The surface this binder covers is mostly beta strand, with small hydrophobic patches and tyrosines set among glutamates and lysines. It belongs to bacterial large ribosomal subunit protein bL21, and the binder is an antibody Fv. Every structure and every verdict on binding here comes from computation, with nothing measured.

Target: MSTYAIIKTGGKQVKVEVGQAIYVEKLDVEAGAEVTFNEVVLVGGETTKVGTPVVEGATVVGTVEKQGKQKKVVSYKYKPKKGSHRKQGHRQPYTKVVINAINA

Starting binder: VH: EVQLVQSGAEVKKPGASVKVSCKASGYTFTSYLMHWVRQAPGQGLEWIGYIVPRTGKTTYARKFQGRVTMTADTSTSTVYMELSSLRSEDTAVYYCARGSPGGQGVLAYWGQGTLVTVSS VL: DVQVTQSPSSLSASVGDRVTITCRSSQSLQDDYDDNYLSWYLHKPGKAPQLLIYEASKRASGVPDRFSGSGSGTDFTLTISSLQPEDFATYYCQQDRNLPLTFGQGTKVEIK

Computed backbone of the complex, before any changes:
Amino acid sequence: MSTYAIIKTGGKQVKVEVGQAIYVEKLDVEAGAEVTFNEVVLVGGETTKVGTPVVEGATVVGTVEKQGKQKKVVSYKYKPKKGSHRKQGHRQPYTKVVINAINA
Amino acid sequence: EVQLVQSGAEVKKPGASVKVSCKASGYTFTSYLMHWVRQAPGQGLEWIGYIVPRTGKTTYARKFQGRVTMTADTSTSTVYMELSSLRSEDTAVYYCARGSPGGQGVLAYWGQGTLVTVSS
Amino acid sequence: DVQVTQSPSSLSASVGDRVTITCRSSQSLQDDYDDNYLSWYLHKPGKAPQLLIYEASKRASGVPDRFSGSGSGTDFTLTISSLQPEDFATYYCQQDRNLPLTFGQGTKVEIK
């Protein structure tokens, strides 16, 4: 079973494995910069460490791939609707991070 | 300009080890992971693993675990891959390759390749 | 491990032909942000592989626009709209959604 971690960043819990890309709330760093996630709530795999509230001494290290914004949700209209005036154009900023290491 | 320059061809006997170097230039060496990929004659491409040069941490494909060691020398911007207990099946061209900024396996930059021949 | 399988294994074509190569993944290569973790490479004997397409459809720098990629999820296609003499080579798809990185078995494009 592969080692994985659950980290807390931007108020969200995100499951990570080495080699995966994840999307977190925007971090003010440039592409290629190293990012360390210190709030590791769980490290799993062959054995499991559960944080109370964090796993002491555990870190997850990644490298910023890019800064971006979420794509718009495309809505299908099967029937015309009167009064549809909500804007769907806002896109949440994110930072794409590739995970390089889980240190437990 | 990003360049990856590898050491020259090697001929080895079964059971020996080989150490291939990959010297990087044209970018910040410690900001990107280095991957290794090989191709045996008549075969496809096979990923071996990668190293994080800043920390020396490595991740290897299961097939190579226990036989491969990757190291990095930040003072010379050089990555090394050593493969031990060589077999005839290890005859291949070995490539270093650098991925995207985050180290994803989008391999845009490749070394010229190093032929390793393992013959009895 | 995520496996990717190409079709066909080889083909014969003439200069000017439209060539289509497919790649199928054993697992989805598409994430929740609609990024597809699929790249295409060109490889000639004695040379390093050359990245053609990444993220399923994005052309790498310096790659001619006759090369295009499409598809998402598990099914992907590389198209060469008008084959040129320099395009006779072996083509590989490769996934990077999960480690280990895995390559298709290759598609050899030969002159007819």

Binder residues are marked VH or VL and numbered sequentially along each chain. Each mutant is compared with the parent, the best design so far, and its swaps are kept only if it ranks higher.

What does VL Y33→L do in CDR-L1? The mutant ranks worse. The tyrosine lies against target Y23, Q70 and Y94 and hydrogen-bonds to Q70. Leucine keeps some hydrophobic bulk but has neither ring nor hydroxyl, a likely cost, although the mutant cannot be placed reliably on the target.

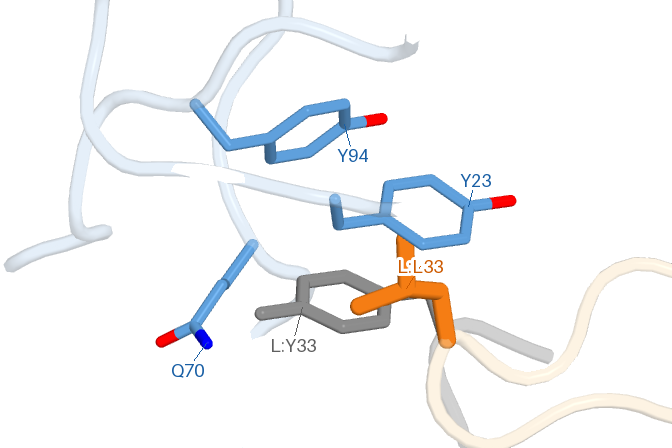
VL Y33→L is overlaid on the parent's pose, with the old side chain gray, the new one orange, and target Y23, Q70 and Y94 blue. Dashes in these pictures mark polar contacts in a single prediction; some don't hold up in repeat predictions, and the text doesn't count them.

How does VL Y33→D fare? Predicted affinity decreases sharply, and the binding geometry is uncertain. Aspartate is short and charged, which may suit the patch around target Y23 and Y94 even less than leucine does.

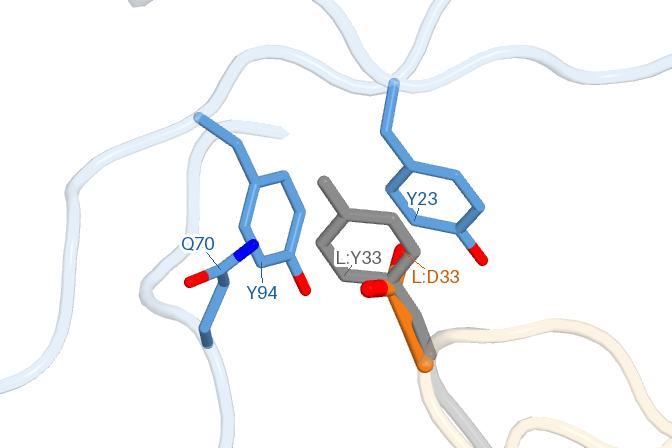
VL Y33→D is shown on the parent's pose with target Y23, Q70 and Y94.

What about VH R54→N in CDR-H2? It ranks far lower. The arginine forms a salt bridge with target E34, which a short, neutral asparagine cannot reproduce. That explanation is an inference, since no dependable pose emerges.

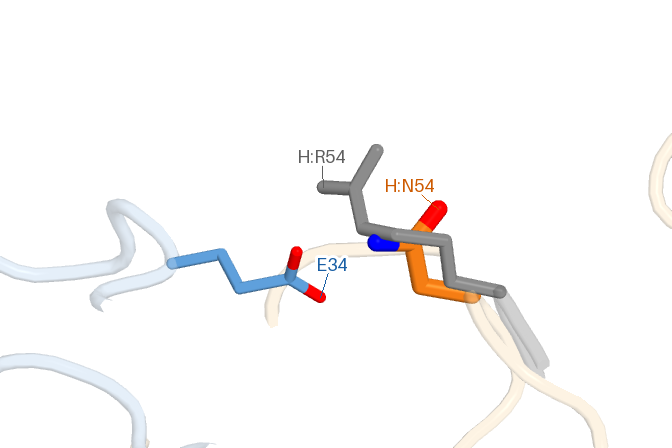
VH R54→N appears on the parent's pose beside target E34.

What happens with VH P101→R in CDR-H3? The modelled interface deteriorates. The proline only grazes the target around G32 and T63, and the arginine's placement is unresolved, so contacts explain little. Proline's rigid ring may help shape the loop.

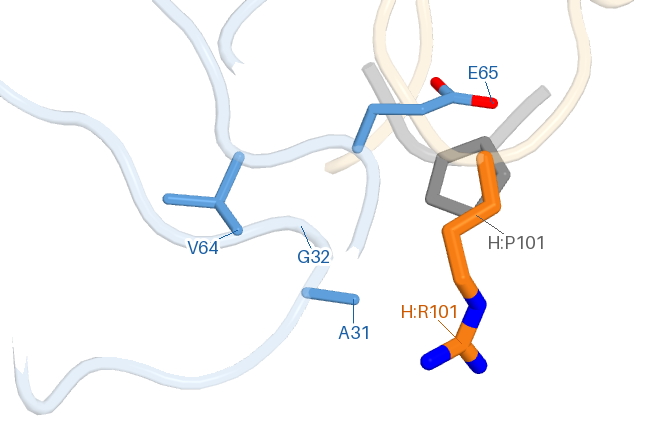
VH P101→R is overlaid on the parent's pose near target A31, G32, V64 and E65.

And next door, with VH G102→P? This swap is predicted to weaken binding. The glycine backbone hydrogen-bonds to target E65. Proline lacks an amide hydrogen and restricts backbone angles, either of which could disturb that bond, though the mutant's pose is too uncertain to tell.

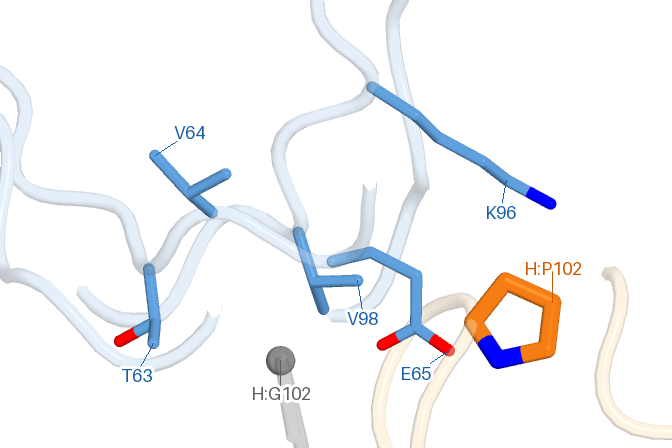
VH G102→P sits on the parent's pose among target T63, V64, E65, K96 and V98.

Where does VH R54→L rank? It ranks lower, with no reliable placement. Leucine fares less badly than asparagine, perhaps because it mimics arginine's hydrocarbon stem, but neither offers target E34 a positive charge.

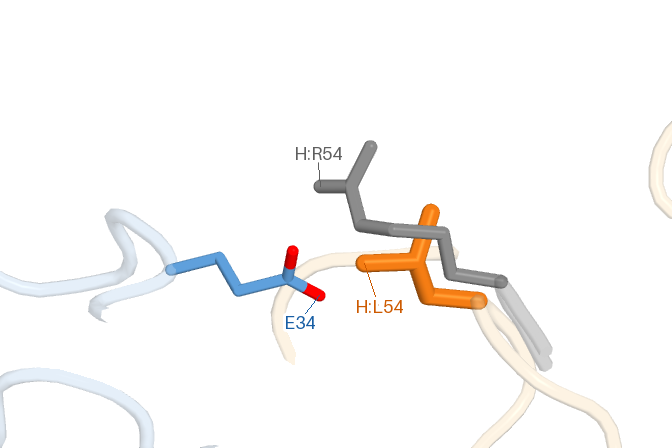
VH R54→L is drawn on the parent's pose with target E34.

What comes of VH S31→R in CDR-H1? The modelled interface improves, and this mutant becomes the parent. Serine only brushes target G32 and T63, whereas the longer arginine hydrogen-bonds to the backbone of target A31. VH R54 also gains a hydrogen bond to target T63, so the benefit may be partly indirect.

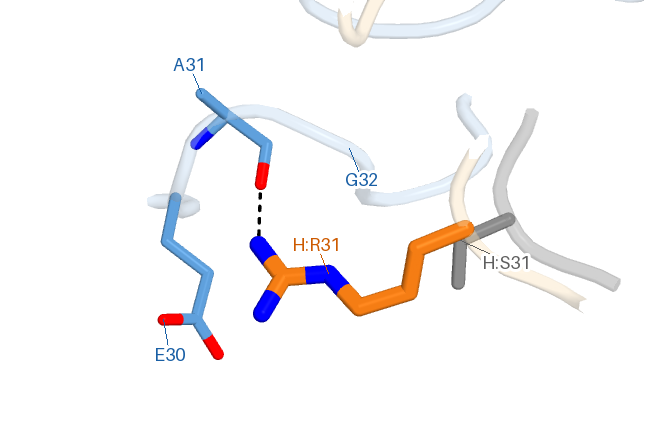
VH S31→R is shown with target E30, A31 and G32.

How does VH R54→L behave in this new parent? It ranks far worse. Here the arginine pairs with target E34 and also hydrogen-bonds to target T63. Leucine's side chain can do neither, which may explain the steeper fall, though its pose remains unsettled.

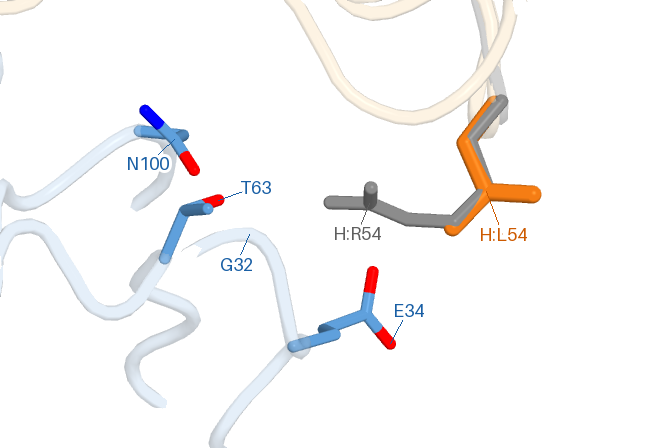
VH R54→L is overlaid on the parent's pose near target G32, E34, T63 and N100.

What is the effect of VL Y37→L in CDR-L1? Predicted affinity decreases greatly. The tyrosine hydrogen-bonds to target Y23 and K96 and rests against that lysine. No trustworthy pose emerges for leucine, which probably lacks both the reach and the polar tip this site needs.

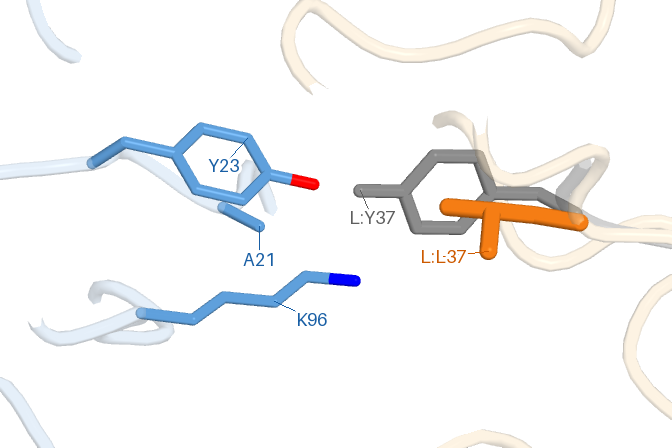
VL Y37→L appears on the parent's pose with target A21, Y23 and K96.

What do VH T55→N and VH K57→D do together in CDR-H2? The mutant ranks far higher and becomes the parent. Where threonine hardly meets target E34, asparagine hydrogen-bonds to target N103 and the backbone of I102, a good use of an amide that can both donate and accept. The lysine's packing against target A101 gives way to an aspartate that just skims I102.

The whole pose shifts too. VH L33 settles against target V18, and VH R31 trades its bond to target A31 for hydrogen bonds to G32 and N100. Meanwhile VH R54 loses its bond to target T63, and VH S100 its bond to target E65. Neither swap is tested alone, so the credit cannot be divided.

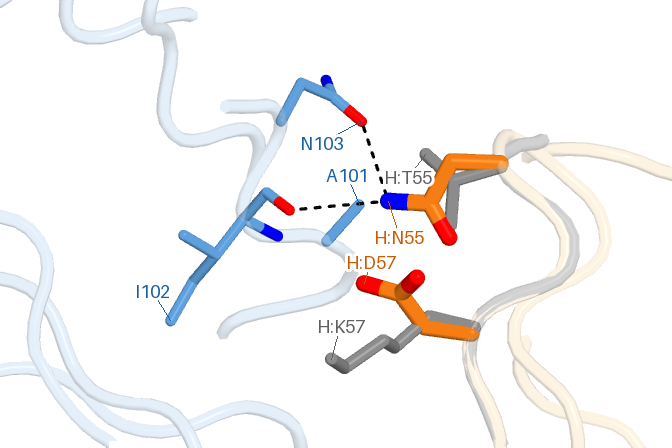
VH T55→N and VH K57→D are shown with target A101, I102 and N103, the old binder overlaid on the new pose.

What about pairing VH V52→Q with VH R54→Y in the same loop? The modelled interface deteriorates badly. In the parent, valine rests on target A101, while arginine pairs with E34 and lies across V61 and A101. Glutamine instead meets target V18, and tyrosine meets N103. VH R31 loses its hydrogen bonds and VH Y50 leaves target V18, although VL K58 gains a salt bridge with target E65. The result fits the other arginine replacements, but either swap could contribute.

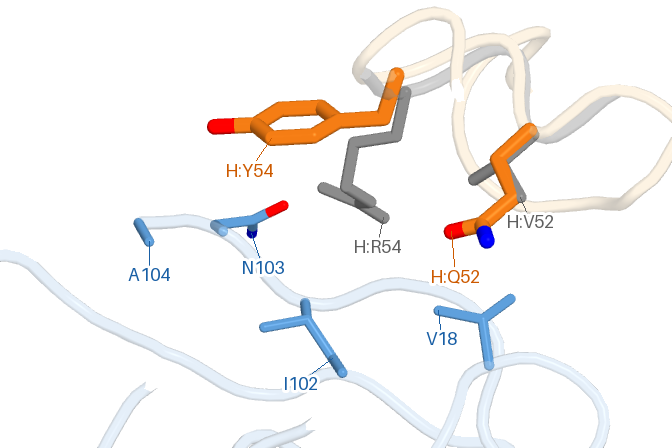
VH V52→Q and VH R54→Y appear with target V18, I102, N103 and A104, the old binder overlaid on the new pose.

How do VH L33→H in CDR-H1 and VL D31→E in CDR-L1 fare together? They are predicted to weaken binding substantially. The leucine contacts target V18, and the aspartate nestles against target Y23 with a hydrogen bond. Histidine may be too polar or glutamate too long, but paired swaps and an uncertain pose leave the cause open.

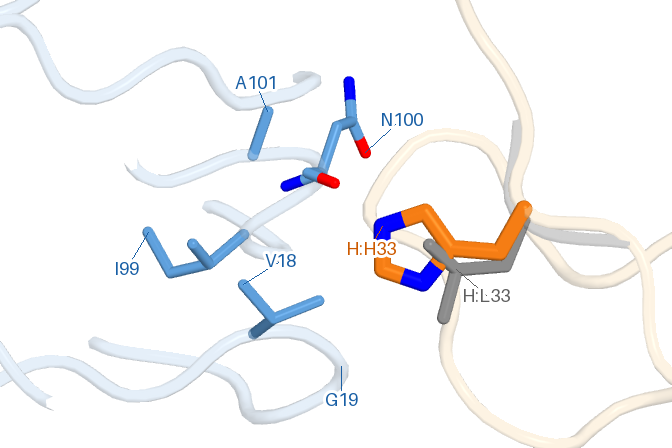
VH L33→H is drawn on the parent's pose with target V18, G19, I99, N100 and A101.

What follows from VH N55→D? The mutant ranks far lower. Asparagine's hydrogen bonds to target I102 and N103 vanish, leaving only a faint contact with I102, and VH Y50 comes away from target V18. Aspartate has nearly the same shape, which suggests that the amide's hydrogen-bond donor, or its neutrality, is what matters.

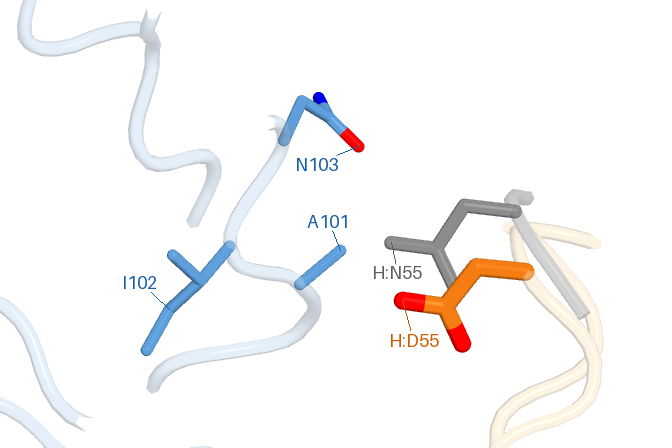
VH N55→D is shown beside target A101, I102 and N103.

Where does VL Y37→M land? It ranks far worse. Methionine only grazes target Y23 and K96, to which tyrosine hydrogen-bonds. Together with the leucine result, this suggests that hydrophobic bulk cannot stand in for a hydroxyl held out on a ring.

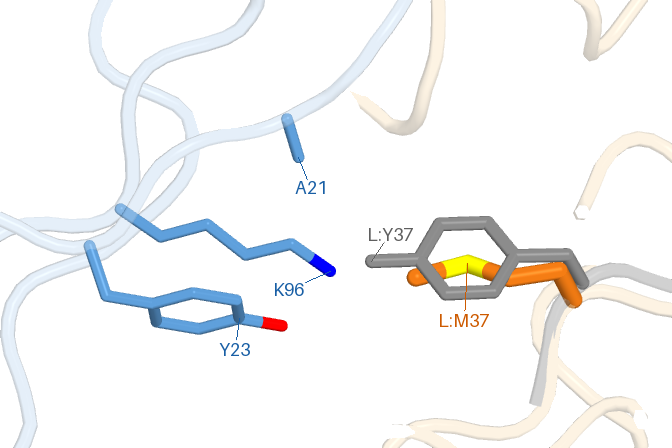
VL Y37→M appears with target A21, Y23 and K96.

What does VL D31→L change? Predicted affinity decreases steeply. Aspartate hydrogen-bonds to target Y23, while leucine finds no lasting contact. VL D35 now leans on that tyrosine, but VL Y37 loses its bond to target K96, hinting that these CDR-L1 residues work as a network.

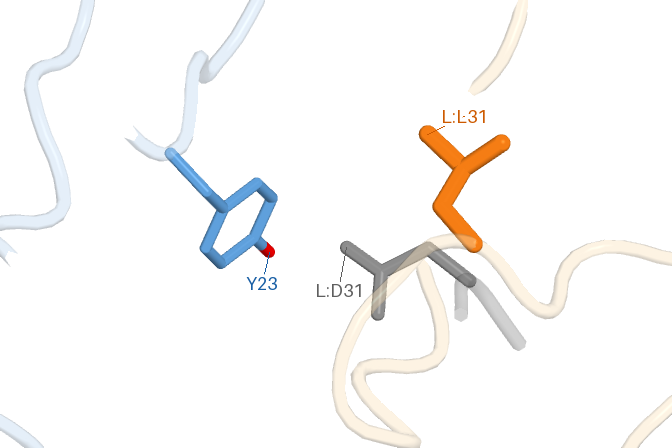
VL D31→L is shown with target Y23.

And if VH P101→K accompanies VL D31→L? The modelled interface deteriorates severely. Lysine, like the proline before it, only skims target E65, and leucine again gives up the bond to target Y23. The VL swap causes a large drop alone, so the lysine's effect is unclear.

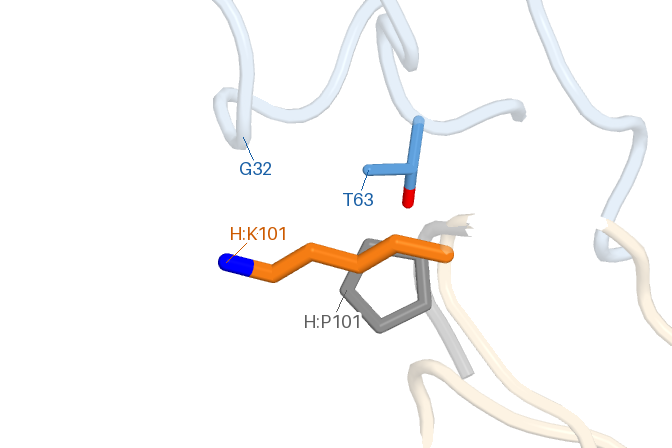
VH P101→K is drawn near target G32 and T63.

What happens with VH G105→L in CDR-H3? The swap is predicted to strengthen binding and is kept. Glycine makes no consistent contact, whereas leucine lies against target G19, whose lack of a side chain plausibly leaves room for it. VL K58 gains a salt bridge with target E65, while VH R31 loses its backbone bond to target N100 and VH Q104 comes off target G19.

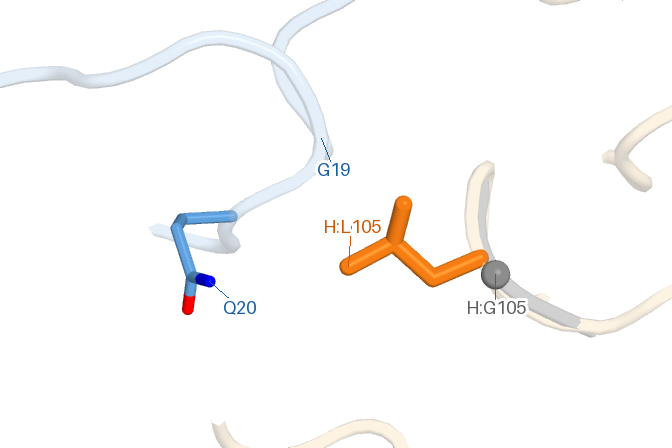
VH G105→L appears beside target G19 and Q20.

The best design overall carries VH S31→R, T55→N, K57→D and G105→L, with VL unchanged. It ranks far better than the start, and its interface is predicted with confidence.

Final binder: VH: EVQLVQSGAEVKKPGASVKVSCKASGYTFTRYLMHWVRQAPGQGLEWIGYIVPRNGDTTYARKFQGRVTMTADTSTSTVYMELSSLRSEDTAVYYCARGSPGGQLVLAYWGQGTLVTVSS VL: DVQVTQSPSSLSASVGDRVTITCRSSQSLQDDYDDNYLSWYLHKPGKAPQLLIYEASKRASGVPDRFSGSGSGTDFTLTISSLQPEDFATYYCQQDRNLPLTFGQGTKVEIK

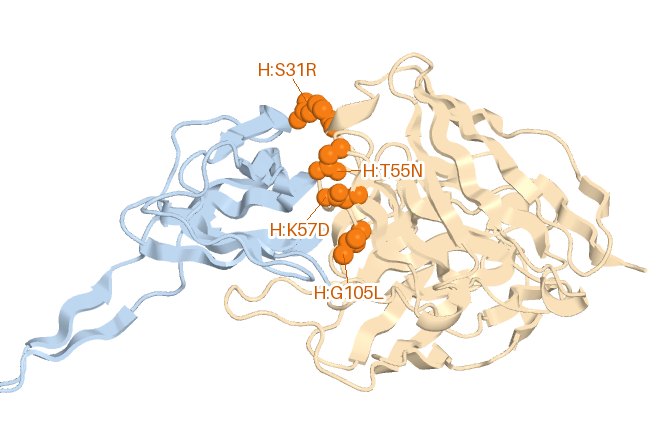
The final complex has the target in pale blue, the binder in pale orange, and side chains that differ from the start as orange spheres.

The predictions favor an aromatic, acidic CDR-L1 around target Y23: tyrosines at VL 33 and 37 for packing and hydrogen bonds, and aspartate at VL 31. VL D34 and D35 pair with target lysines, though neither is varied here.

In VH, they favor arginines at 31 and 54 near target E34, and a neutral amide at 55 facing target I102 and N103, modelled alongside aspartate at VH 57. Leucine at VH 105 covers target G19. The hydrophobic VH L33 and V52 meet target V18 and A101, although no single swap isolates their value.

The changes to avoid, by these predictions, are removing the charge at VH 54, making VH 55 acidic, putting aliphatic side chains in place of the hydrogen-bonding residues of CDR-L1, and disturbing the proline and glycine at VH 101 and 102.